# Editing a nanobody against an Actinomycetes VOC domain-containing protein

The starting design is a 118-residue nanobody (VHH) that sits against a helix and a neighbouring stretch of strand and loop in its target, a VOC domain-containing protein from Actinomycetes. Every structure and every change in binding described here comes from computation, not from measurement.

Target sequence: MLRSTYPVLCSEHVEASSRFYREHFGFESTFESDWYVSLRHPDSATELALLDPAHESVPSGYGTPARGVLVNLELDDVDAVAARLEAAGVPVVQPLRSEPFGQRHVIVRDPGGVLVDVITEIEPAPEFLAAFGRDA

Starting design: ELQLVESGGGLVQAGGSLTVSCAASGFLLRSFFTGWSRQAPGKERELVAYISRRGRTNYEDTVKGRFTISRDNAKNTLYLQMNSLKPEDTAMYYCARADGYPPFGAYWGQGTQVTVSG

This is the structural model for those sequences.
Amino acid sequence: MLRSTYPVLCSEHVEASSRFYREHFGFESTFESDWYVSLRHPDSATELALLDPAHESVPSGYGTPARGVLVNLELDDVDAVAARLEAAGVPVVQPLRSEPFGQRHVIVRDPGGVLVDVITEIEPAPEFLAAFGRDA
Amino acid sequence: ELQLVESGGGLVQAGGSLTVSCAASGFLLRSFFTGWSRQAPGKERELVAYISRRGRTNYEDTVKGRFTISRDNAKNTLYLQMNSLKPEDTAMYYCARADGYPPFGAYWGQGTQVTVSG
């Protein structure tokens, strides 16, 4: 039986990456060191961790910052969050926008270079809802 | 294989109640925008109620307060509880799953007939 799943993101800036998730998204640390931080969100019990890619626990040849992955964070008010991220100078990769299928989201970059897709569910566009009367 | 199987339709007196259900297979209901549409004789199919992936619900104005959409994720089954039924609610009721990308369309099953008599 699988008991838990959480990503470990290699970041050359472990403390800064930890602070990013704690300060902007309300994660809390459950373990901290110079080379590894475990994070857990109190509302959802979801977890992620940050790992220095240079640490000896990373197998030889694999010590590279995390890339090609997005961290999706679904939350209640992406407009308020996007404003706070902009005010904090967080790099925005894709501006805040609404999708016809009922998501409003912004994509930012964390201090380790990982993309973070911040999402709030919204009412779908009329053309999407009209699909319920059309054959696929 | 993607399937949607509606059931629970029937004949009911005006003012009565009825629950229709939809068993889904080949996909998870919680992963998609799903809902109920209906088609009365001689009319276009119209959206009656929908439920989002996160469980947010919405209703067509003429059924609001009388109908309740719900989803049982463990059974992968969608429900429509219909109360205070009126003759104008008489229709074939379809469970539907929308696509998330253009051109938008829906998959639905064979339907279940709800007939409300006078």

Residues are numbered sequentially along each chain, not by an antibody scheme. The binder's variable loops are called CDR1, CDR2 and CDR3.

The target helix presents Phe128, Leu129 and Phe132 to a hydrophobic binder surface that includes Phe33, Leu47, Tyr50, Ala96, Ala98 and Phe104. Beside it lies a polar patch, where binder Ser52, Arg54 and Arg56 hydrogen-bond to target Glu121, and binder Arg53 and Arg54 form salt bridges with target Glu74.

Each step edits the working design, meaning the best so far, and is compared with it.

## Step 1: p.Ser52Tyr/p.Arg54Lys

What happens when CDR2 takes tyrosine at position 52 and lysine at 54?

Result: The variant is predicted to bind far worse, and the working design stays as it is. Before the edits, both binder residues hydrogen-bond to target Glu121, and Arg54 also pairs with target Glu74. The variant cannot be placed reliably, so its contacts are unknown. Tyrosine may crowd a site suited to a small side chain, and lysine keeps the charge without arginine's broad hydrogen-bonding group, but the two effects cannot be separated.

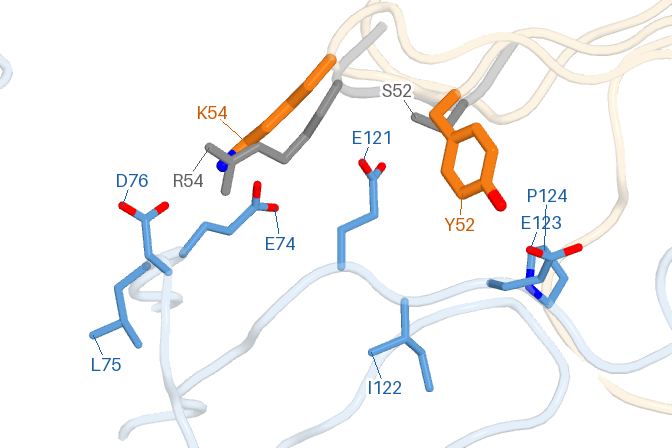
The p.Ser52Tyr/p.Arg54Lys site, with old side chains in gray, new ones in orange and target residues, including Glu74 and Glu121, in blue. These views use one predicted model apiece and draw its polar contacts as dashes; the description keeps to bonds found in a majority of the models.

## Step 2: p.Arg53Ile

How does isoleucine fare in place of Arg53 in CDR2?

Result: Predicted affinity is far lower, and the edit is dropped. Isoleucine cannot make arginine's salt bridge with target Glu74, and no dependable binding geometry emerges. The lost bridge need not be the cause, since a side chain that branches next to the backbone could also disturb the loop's shape.

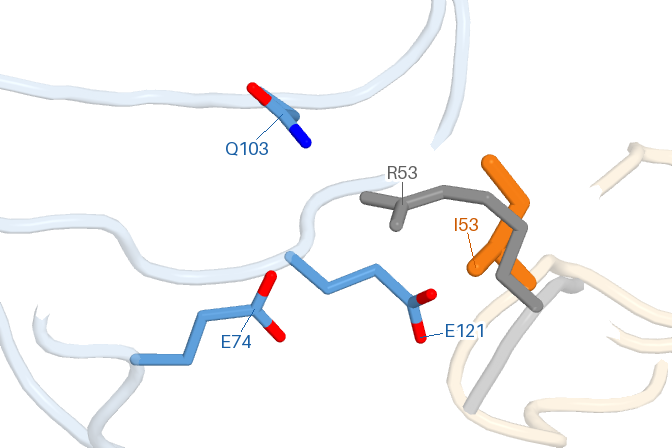
The p.Arg53Ile variant laid onto the earlier design's pose, with target Glu74, Gln103 and Glu121.

## Step 3: p.Phe104Glu/p.Gly105Tyr

What follows from putting glutamate and tyrosine side by side in CDR3?

Result: The pair comes out far behind in the prediction and is not kept. Binder Phe104 rests against target Pro100, Glu127 and Phe128, while binder Gly105 grazes the target around Ala131. The variant's position is uncertain. Plausibly, glutamate gives up hydrophobic packing and repels target Glu127, while tyrosine needs more room than glycine occupies. Either edit, or both, could be responsible.

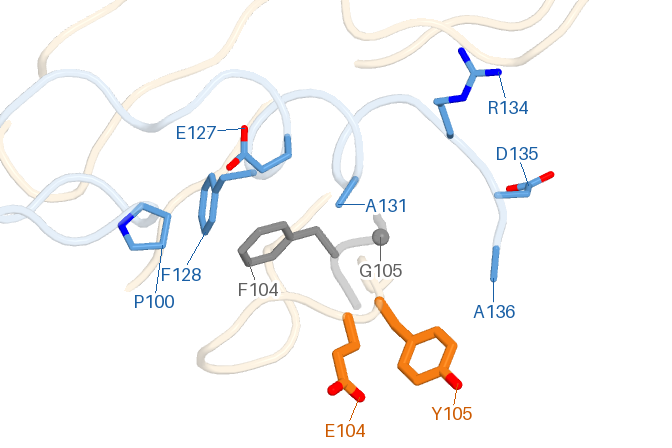
The p.Phe104Glu/p.Gly105Tyr site, with target residues including Pro100, Glu127, Phe128 and Ala131.

## Step 4: p.Phe33Val

What does exchanging the ring of CDR1 Phe33 for valine do?

Result: This variant is predicted to bind better and becomes the working design. Binder Phe33 lies against target Pro124, Phe128 and Phe132, and Val33 keeps the phenylalanine contacts. Elsewhere, binder Ala106 gains packing with target Ala131, as does binder Trp108 with target Phe132. Ala106 gives up its backbone hydrogen bonds to target Arg134 and Ala136, and binder Tyr107 no longer packs against Ala136. A smaller hydrophobic residue may let the helix settle more snugly, outweighing the contacts lost with the target's tail.

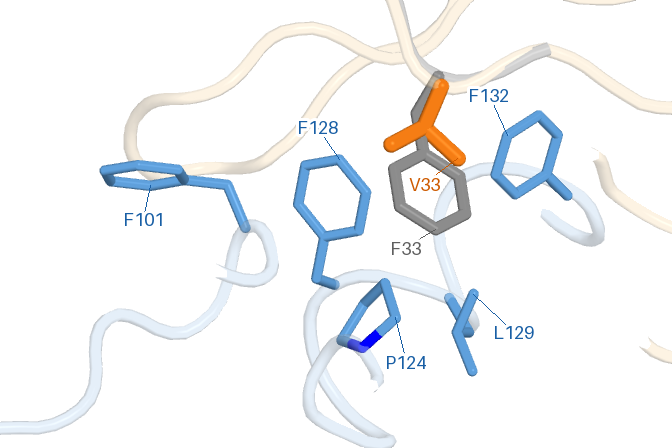
The p.Phe33Val site, with target Phe101, Pro124, Phe128, Leu129 and Phe132.

## Step 5: p.Arg56Asn

How does a shorter, neutral asparagine compare with Arg56 in CDR2?

Result: Predicted affinity is about the same, so arginine stays. In the working design, binder Arg56 lies along target Glu121, forms a salt bridge with it and hydrogen-bonds to its backbone. Asn56 offers only hydrogen bonding to that residue. The salt bridge therefore seems to add little, perhaps because water competes for both charges.

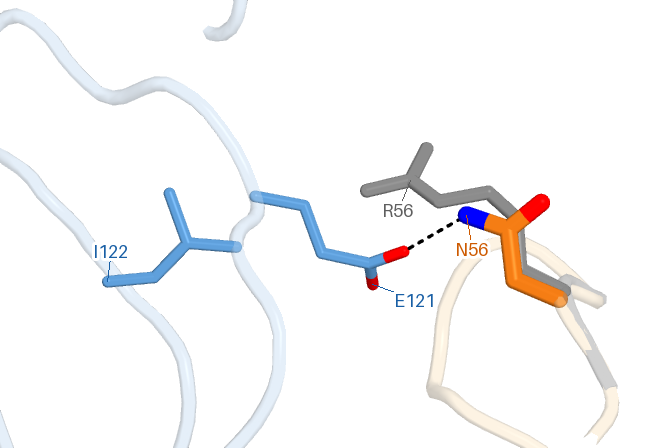
The p.Arg56Asn site beside target Glu121 and Ile122.

## Step 6: p.Tyr50Asn/p.Ala106Leu

What happens when CDR2 position 50 shrinks to asparagine while CDR3 position 106 grows to leucine?

Result: Binding is predicted to be far worse, and neither edit is carried forward. Binder Tyr50 covers target Pro124 and Leu129 and hydrogen-bonds to target Glu123, while binder Ala106 sits against target Ala131. There is no trustworthy structure for the edited complex. Asparagine probably cannot replace the ring's packing, and leucine may crowd the helix, though the share of each is unknown.

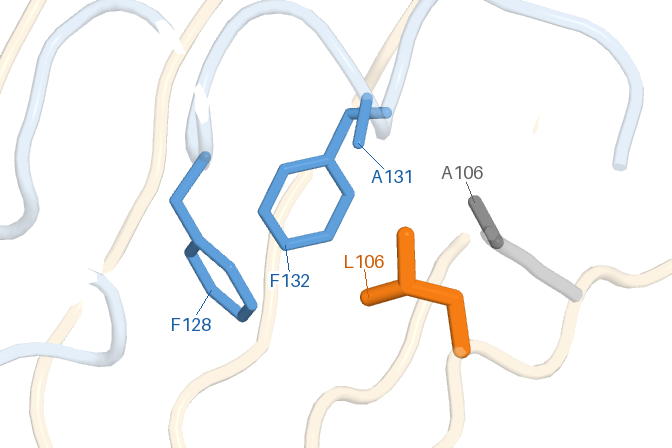
The p.Ala106Leu site, with target Phe128, Ala131 and Phe132.

## Step 7: p.Gly105Trp

What is the effect of tryptophan in place of CDR3 Gly105?

Result: The prediction puts this variant far behind, and glycine remains. Binder Gly105 only brushes target Ala131, and with tryptophan the binder has no clear placement. A light contact evidently need not mean spare room. The position may be too close to the helix for a ring, or may need glycine's backbone flexibility. Both readings also fit the tyrosine in step 3.

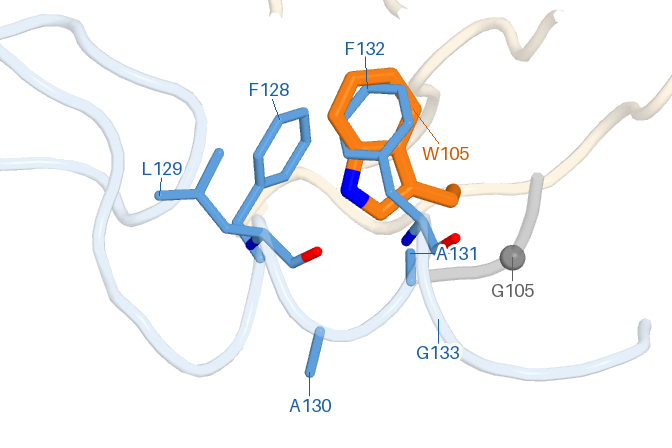
The p.Gly105Trp variant laid onto the earlier design's pose, with target Phe128 through Gly133.

## Step 8: p.Tyr50Arg/p.Asp99Trp

How does the design respond to arginine at CDR2 position 50 together with tryptophan at CDR3 position 99?

Result: Predicted affinity is much lower, and both edits are discarded. Binder Tyr50 engages target Glu123, Pro124 and Leu129, whereas binder Asp99 hardly reaches target Phe128. The new complex is too uncertain to show contacts. Arginine could in principle pair with Glu123, but may cover the hydrophobic residues poorly. As in step 6, loss of the tyrosine ring is a suspect, yet the accompanying edit could also be to blame.

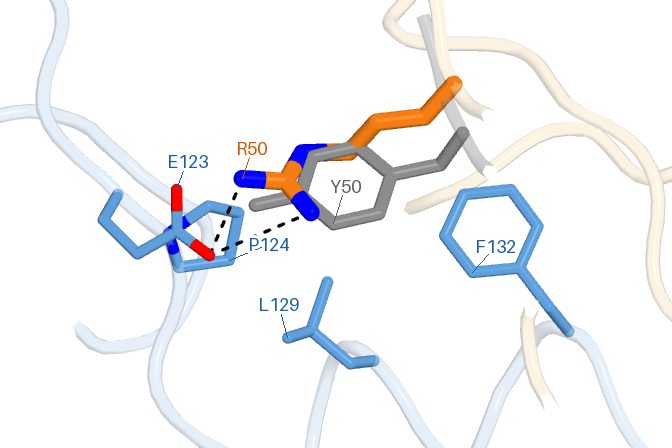
The p.Tyr50Arg site, with target Glu123, Pro124, Leu129 and Phe132.

## Step 9: p.Arg56His

What does histidine do at CDR2 position 56?

Result: The variant comes out about level in the prediction and is not adopted. Binder His56 only skims target Glu121, without arginine's salt bridge or hydrogen bond, and binder Tyr50 loses its hydrogen bond to target Glu123. Together with step 5, this suggests that position 56 is tolerant. It also hints that the Tyr50 hydrogen bond is dispensable.

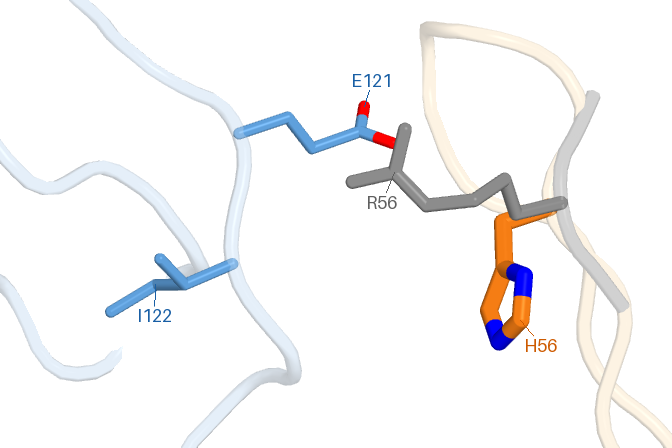
The p.Arg56His site beside target Glu121 and Ile122.

## Step 10: p.Phe104Trp

How does a larger aromatic ring compare with CDR3 Phe104?

Result: Predicted binding is essentially unchanged, and the working design keeps phenylalanine. Both rings rest against target Pro100, Glu127 and Phe128. This patch appears to accept either aromatic face, and tryptophan's extra surface finds no new partner.

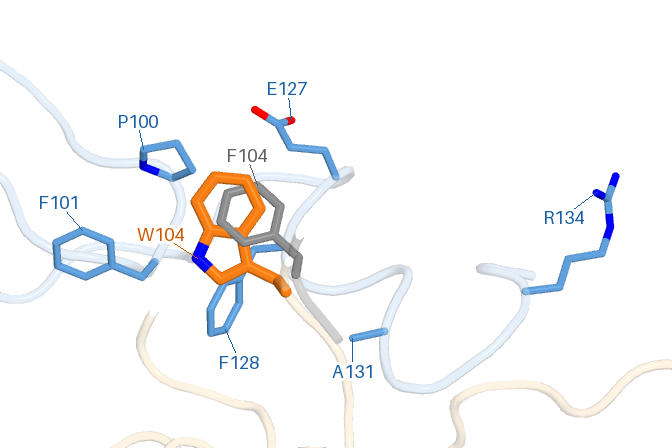
The p.Phe104Trp site, with target residues including Pro100, Glu127 and Phe128.

## Step 11: p.Asp99Ser

What happens when serine removes the negative charge at CDR3 position 99?

Result: There is no clear change in predicted affinity, so aspartate is retained. Either binder residue makes only glancing contact with target Phe128. The charge here seems to matter little, at least when its replacement is small and polar.

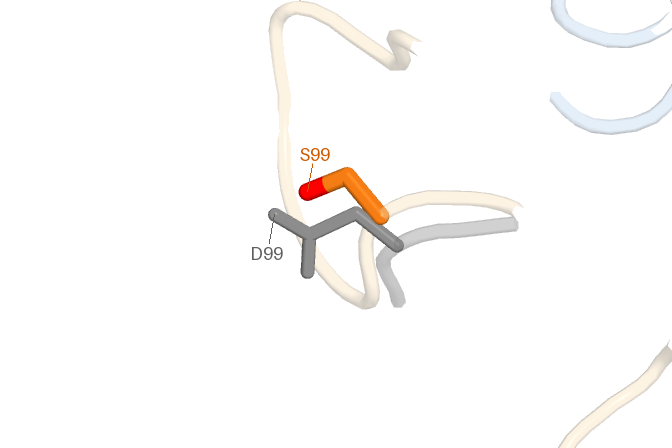
The p.Asp99Ser site, with no target residue close enough to be drawn.

## Step 12: p.Gly100Pro

What comes of replacing flexible Gly100 in CDR3 with proline?

Result: Predicted affinity is higher, and the edit joins Val33 in the working design. Binder Gly100 scarcely meets target Phe101 and Phe128, whereas the new proline packs against Phe101. Proline's ring is a good partner for an aromatic side chain, and it also restricts the backbone. The gain may reflect the added packing, a loop held nearer its bound shape, or both.

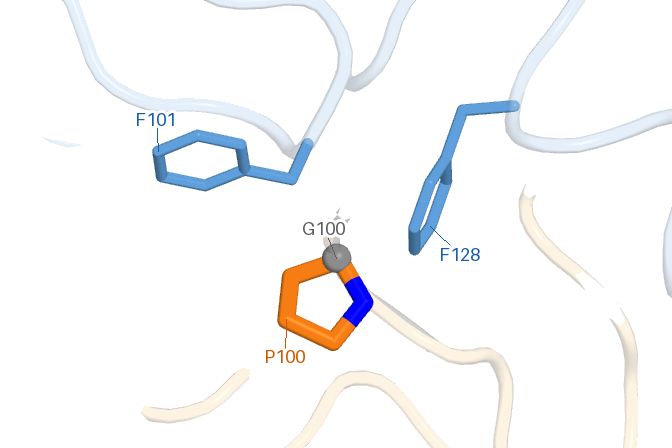
The binder's p.Gly100Pro site, with target Phe101 and Phe128.

## Step 13: p.Ser52Thr/p.Arg53Pro

How does CDR2 fare with threonine at position 52 and proline at 53?

Result: The pair comes out ahead in the prediction, and both edits enter the working design. Binder Thr52 hydrogen-bonds to and packs against target Glu121, as serine does. Binder Pro53 barely reaches Glu121, giving up Arg53's backbone hydrogen bond to it and the salt bridge with target Glu74.

The contacts do not explain the gain, although proline may favor a useful loop shape. Since isoleucine in step 2 also removes the salt bridge, with the opposite outcome, backbone geometry is a likelier explanation than charge at this position.

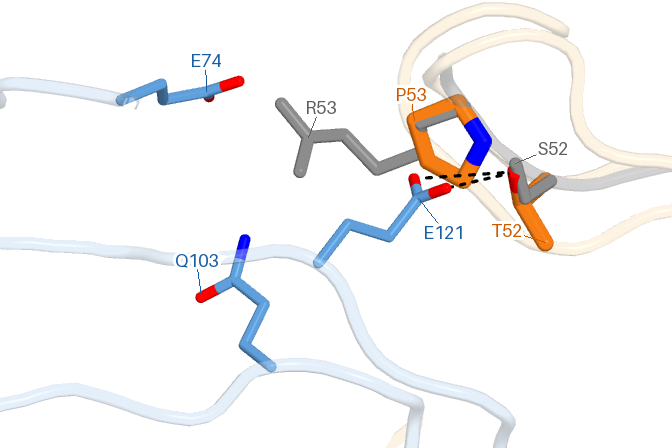
The p.Ser52Thr/p.Arg53Pro site, with target Glu74, Gln103 and Glu121.

## Step 14: p.Ala98Gly

What is the effect of removing the methyl group of CDR3 Ala98?

Result: The variant is predicted to bind about as well, and alanine stays. Binder Ala98 nestles against target Phe128 and Phe132, which Gly98 touches only lightly. Less packing might be expected to carry a cost, so this methyl group seems a minor part of the hydrophobic surface.

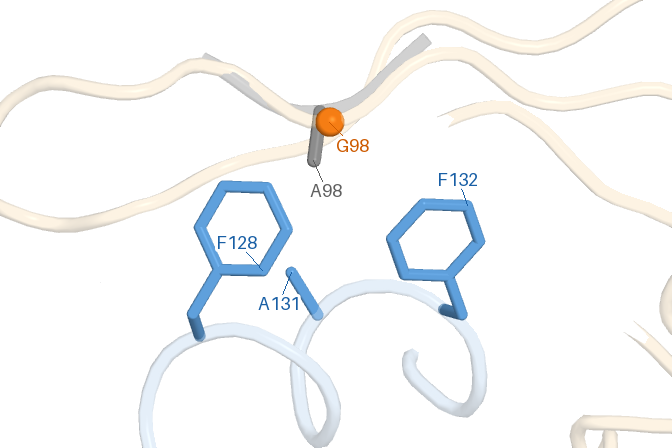
The p.Ala98Gly site, with target Phe128, Ala131 and Phe132.

## Step 15: p.Asp99Tyr

What does tyrosine do at CDR3 position 99?

Result: It is predicted to bind worse and is set aside. Binder Tyr99, like aspartate, has only marginal contact with target Phe128, so the contacts offer no explanation. A bulky ring may disturb CDR3 itself, which would fit both the tolerated serine in step 11 and the tryptophan-containing variant in step 8.

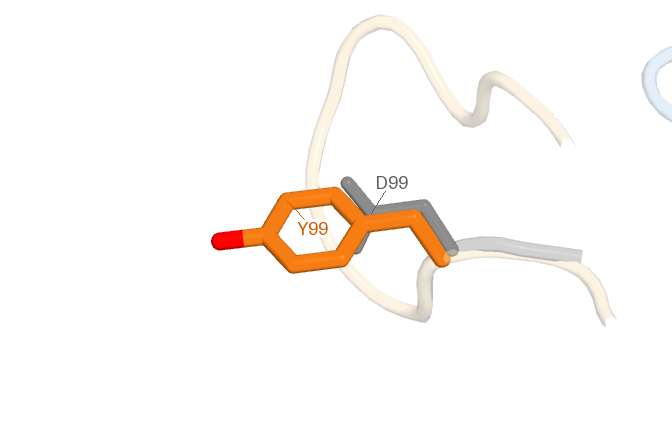
The p.Asp99Tyr site, with no target residue near enough to be shown.

## Step 16: p.Thr52Ser

What happens when CDR2 position 52 returns to serine while Pro53 remains?

Result: The two designs are roughly tied in the prediction, and threonine is kept. Binder Ser52 preserves the hydrogen bond to target Glu121 but loses threonine's packing there, and binder Leu47 no longer packs against target Leu129. Because undoing the threonine edit changes so little, the gain in step 13 probably comes mainly from Pro53.

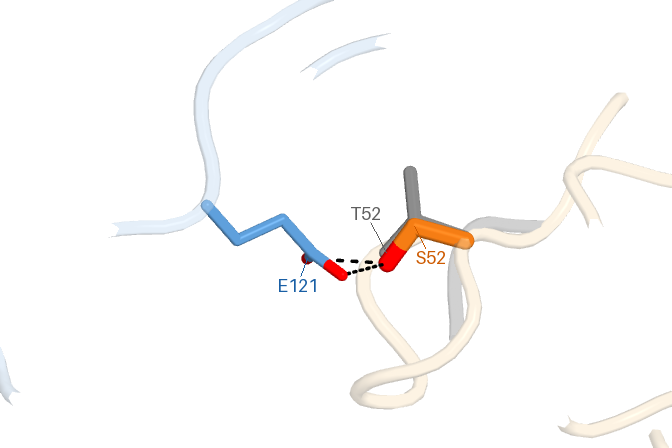
The p.Thr52Ser site beside target Glu121.

## The final design: p.Phe33Val/p.Ser52Thr/p.Arg53Pro/p.Gly100Pro

The best design overall is the one made in step 13. It is predicted to bind far better than the starting design, and its modelled interface is moderately confident.

Final design: ELQLVESGGGLVQAGGSLTVSCAASGFLLRSFVTGWSRQAPGKERELVAYITPRGRTNYEDTVKGRFTISRDNAKNTLYLQMNSLKPEDTAMYYCARADPYPPFGAYWGQGTQVTVSG

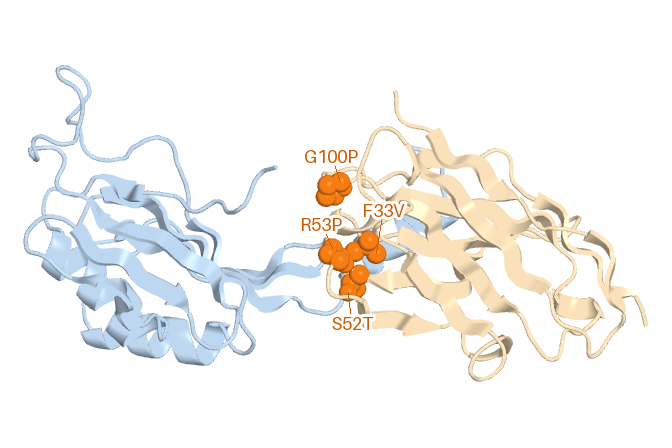
The whole final complex, with the target in pale blue, the binder in pale orange and the side chains that differ from the start as orange spheres.

## What this target wants from a binder

The predictions favor a close-fitting hydrophobic surface around target Pro124, Phe128, Leu129 and Phe132. In the final model, binder Val33, Leu47, Tyr50, Ala96, Ala98 and Trp108 supply it, and binder Ser37 hydrogen-bonds to the backbone of Phe132. Valine is preferred to phenylalanine at binder position 33. In CDR3, position 104 suits phenylalanine or tryptophan against target Pro100, Glu127 and Phe128, and proline at binder position 100 adds packing with target Phe101.

In CDR2, the predictions favor a small hydroxyl side chain at 52 to hydrogen-bond to target Glu121, followed by proline at 53. Binder Arg54 also holds Glu121, though it is never edited alone. Salt bridges seem less important: the final model has none with target Glu74, and binder position 56 accepts asparagine or histidine.

The binder edits most clearly disfavored are isoleucine at 53, tryptophan at 105 and, less severely, tyrosine at 99. Replacing Tyr50, placing an acid at 104 or adding a bulky side chain at 52 or 106 also looks risky, although that evidence comes only from paired edits.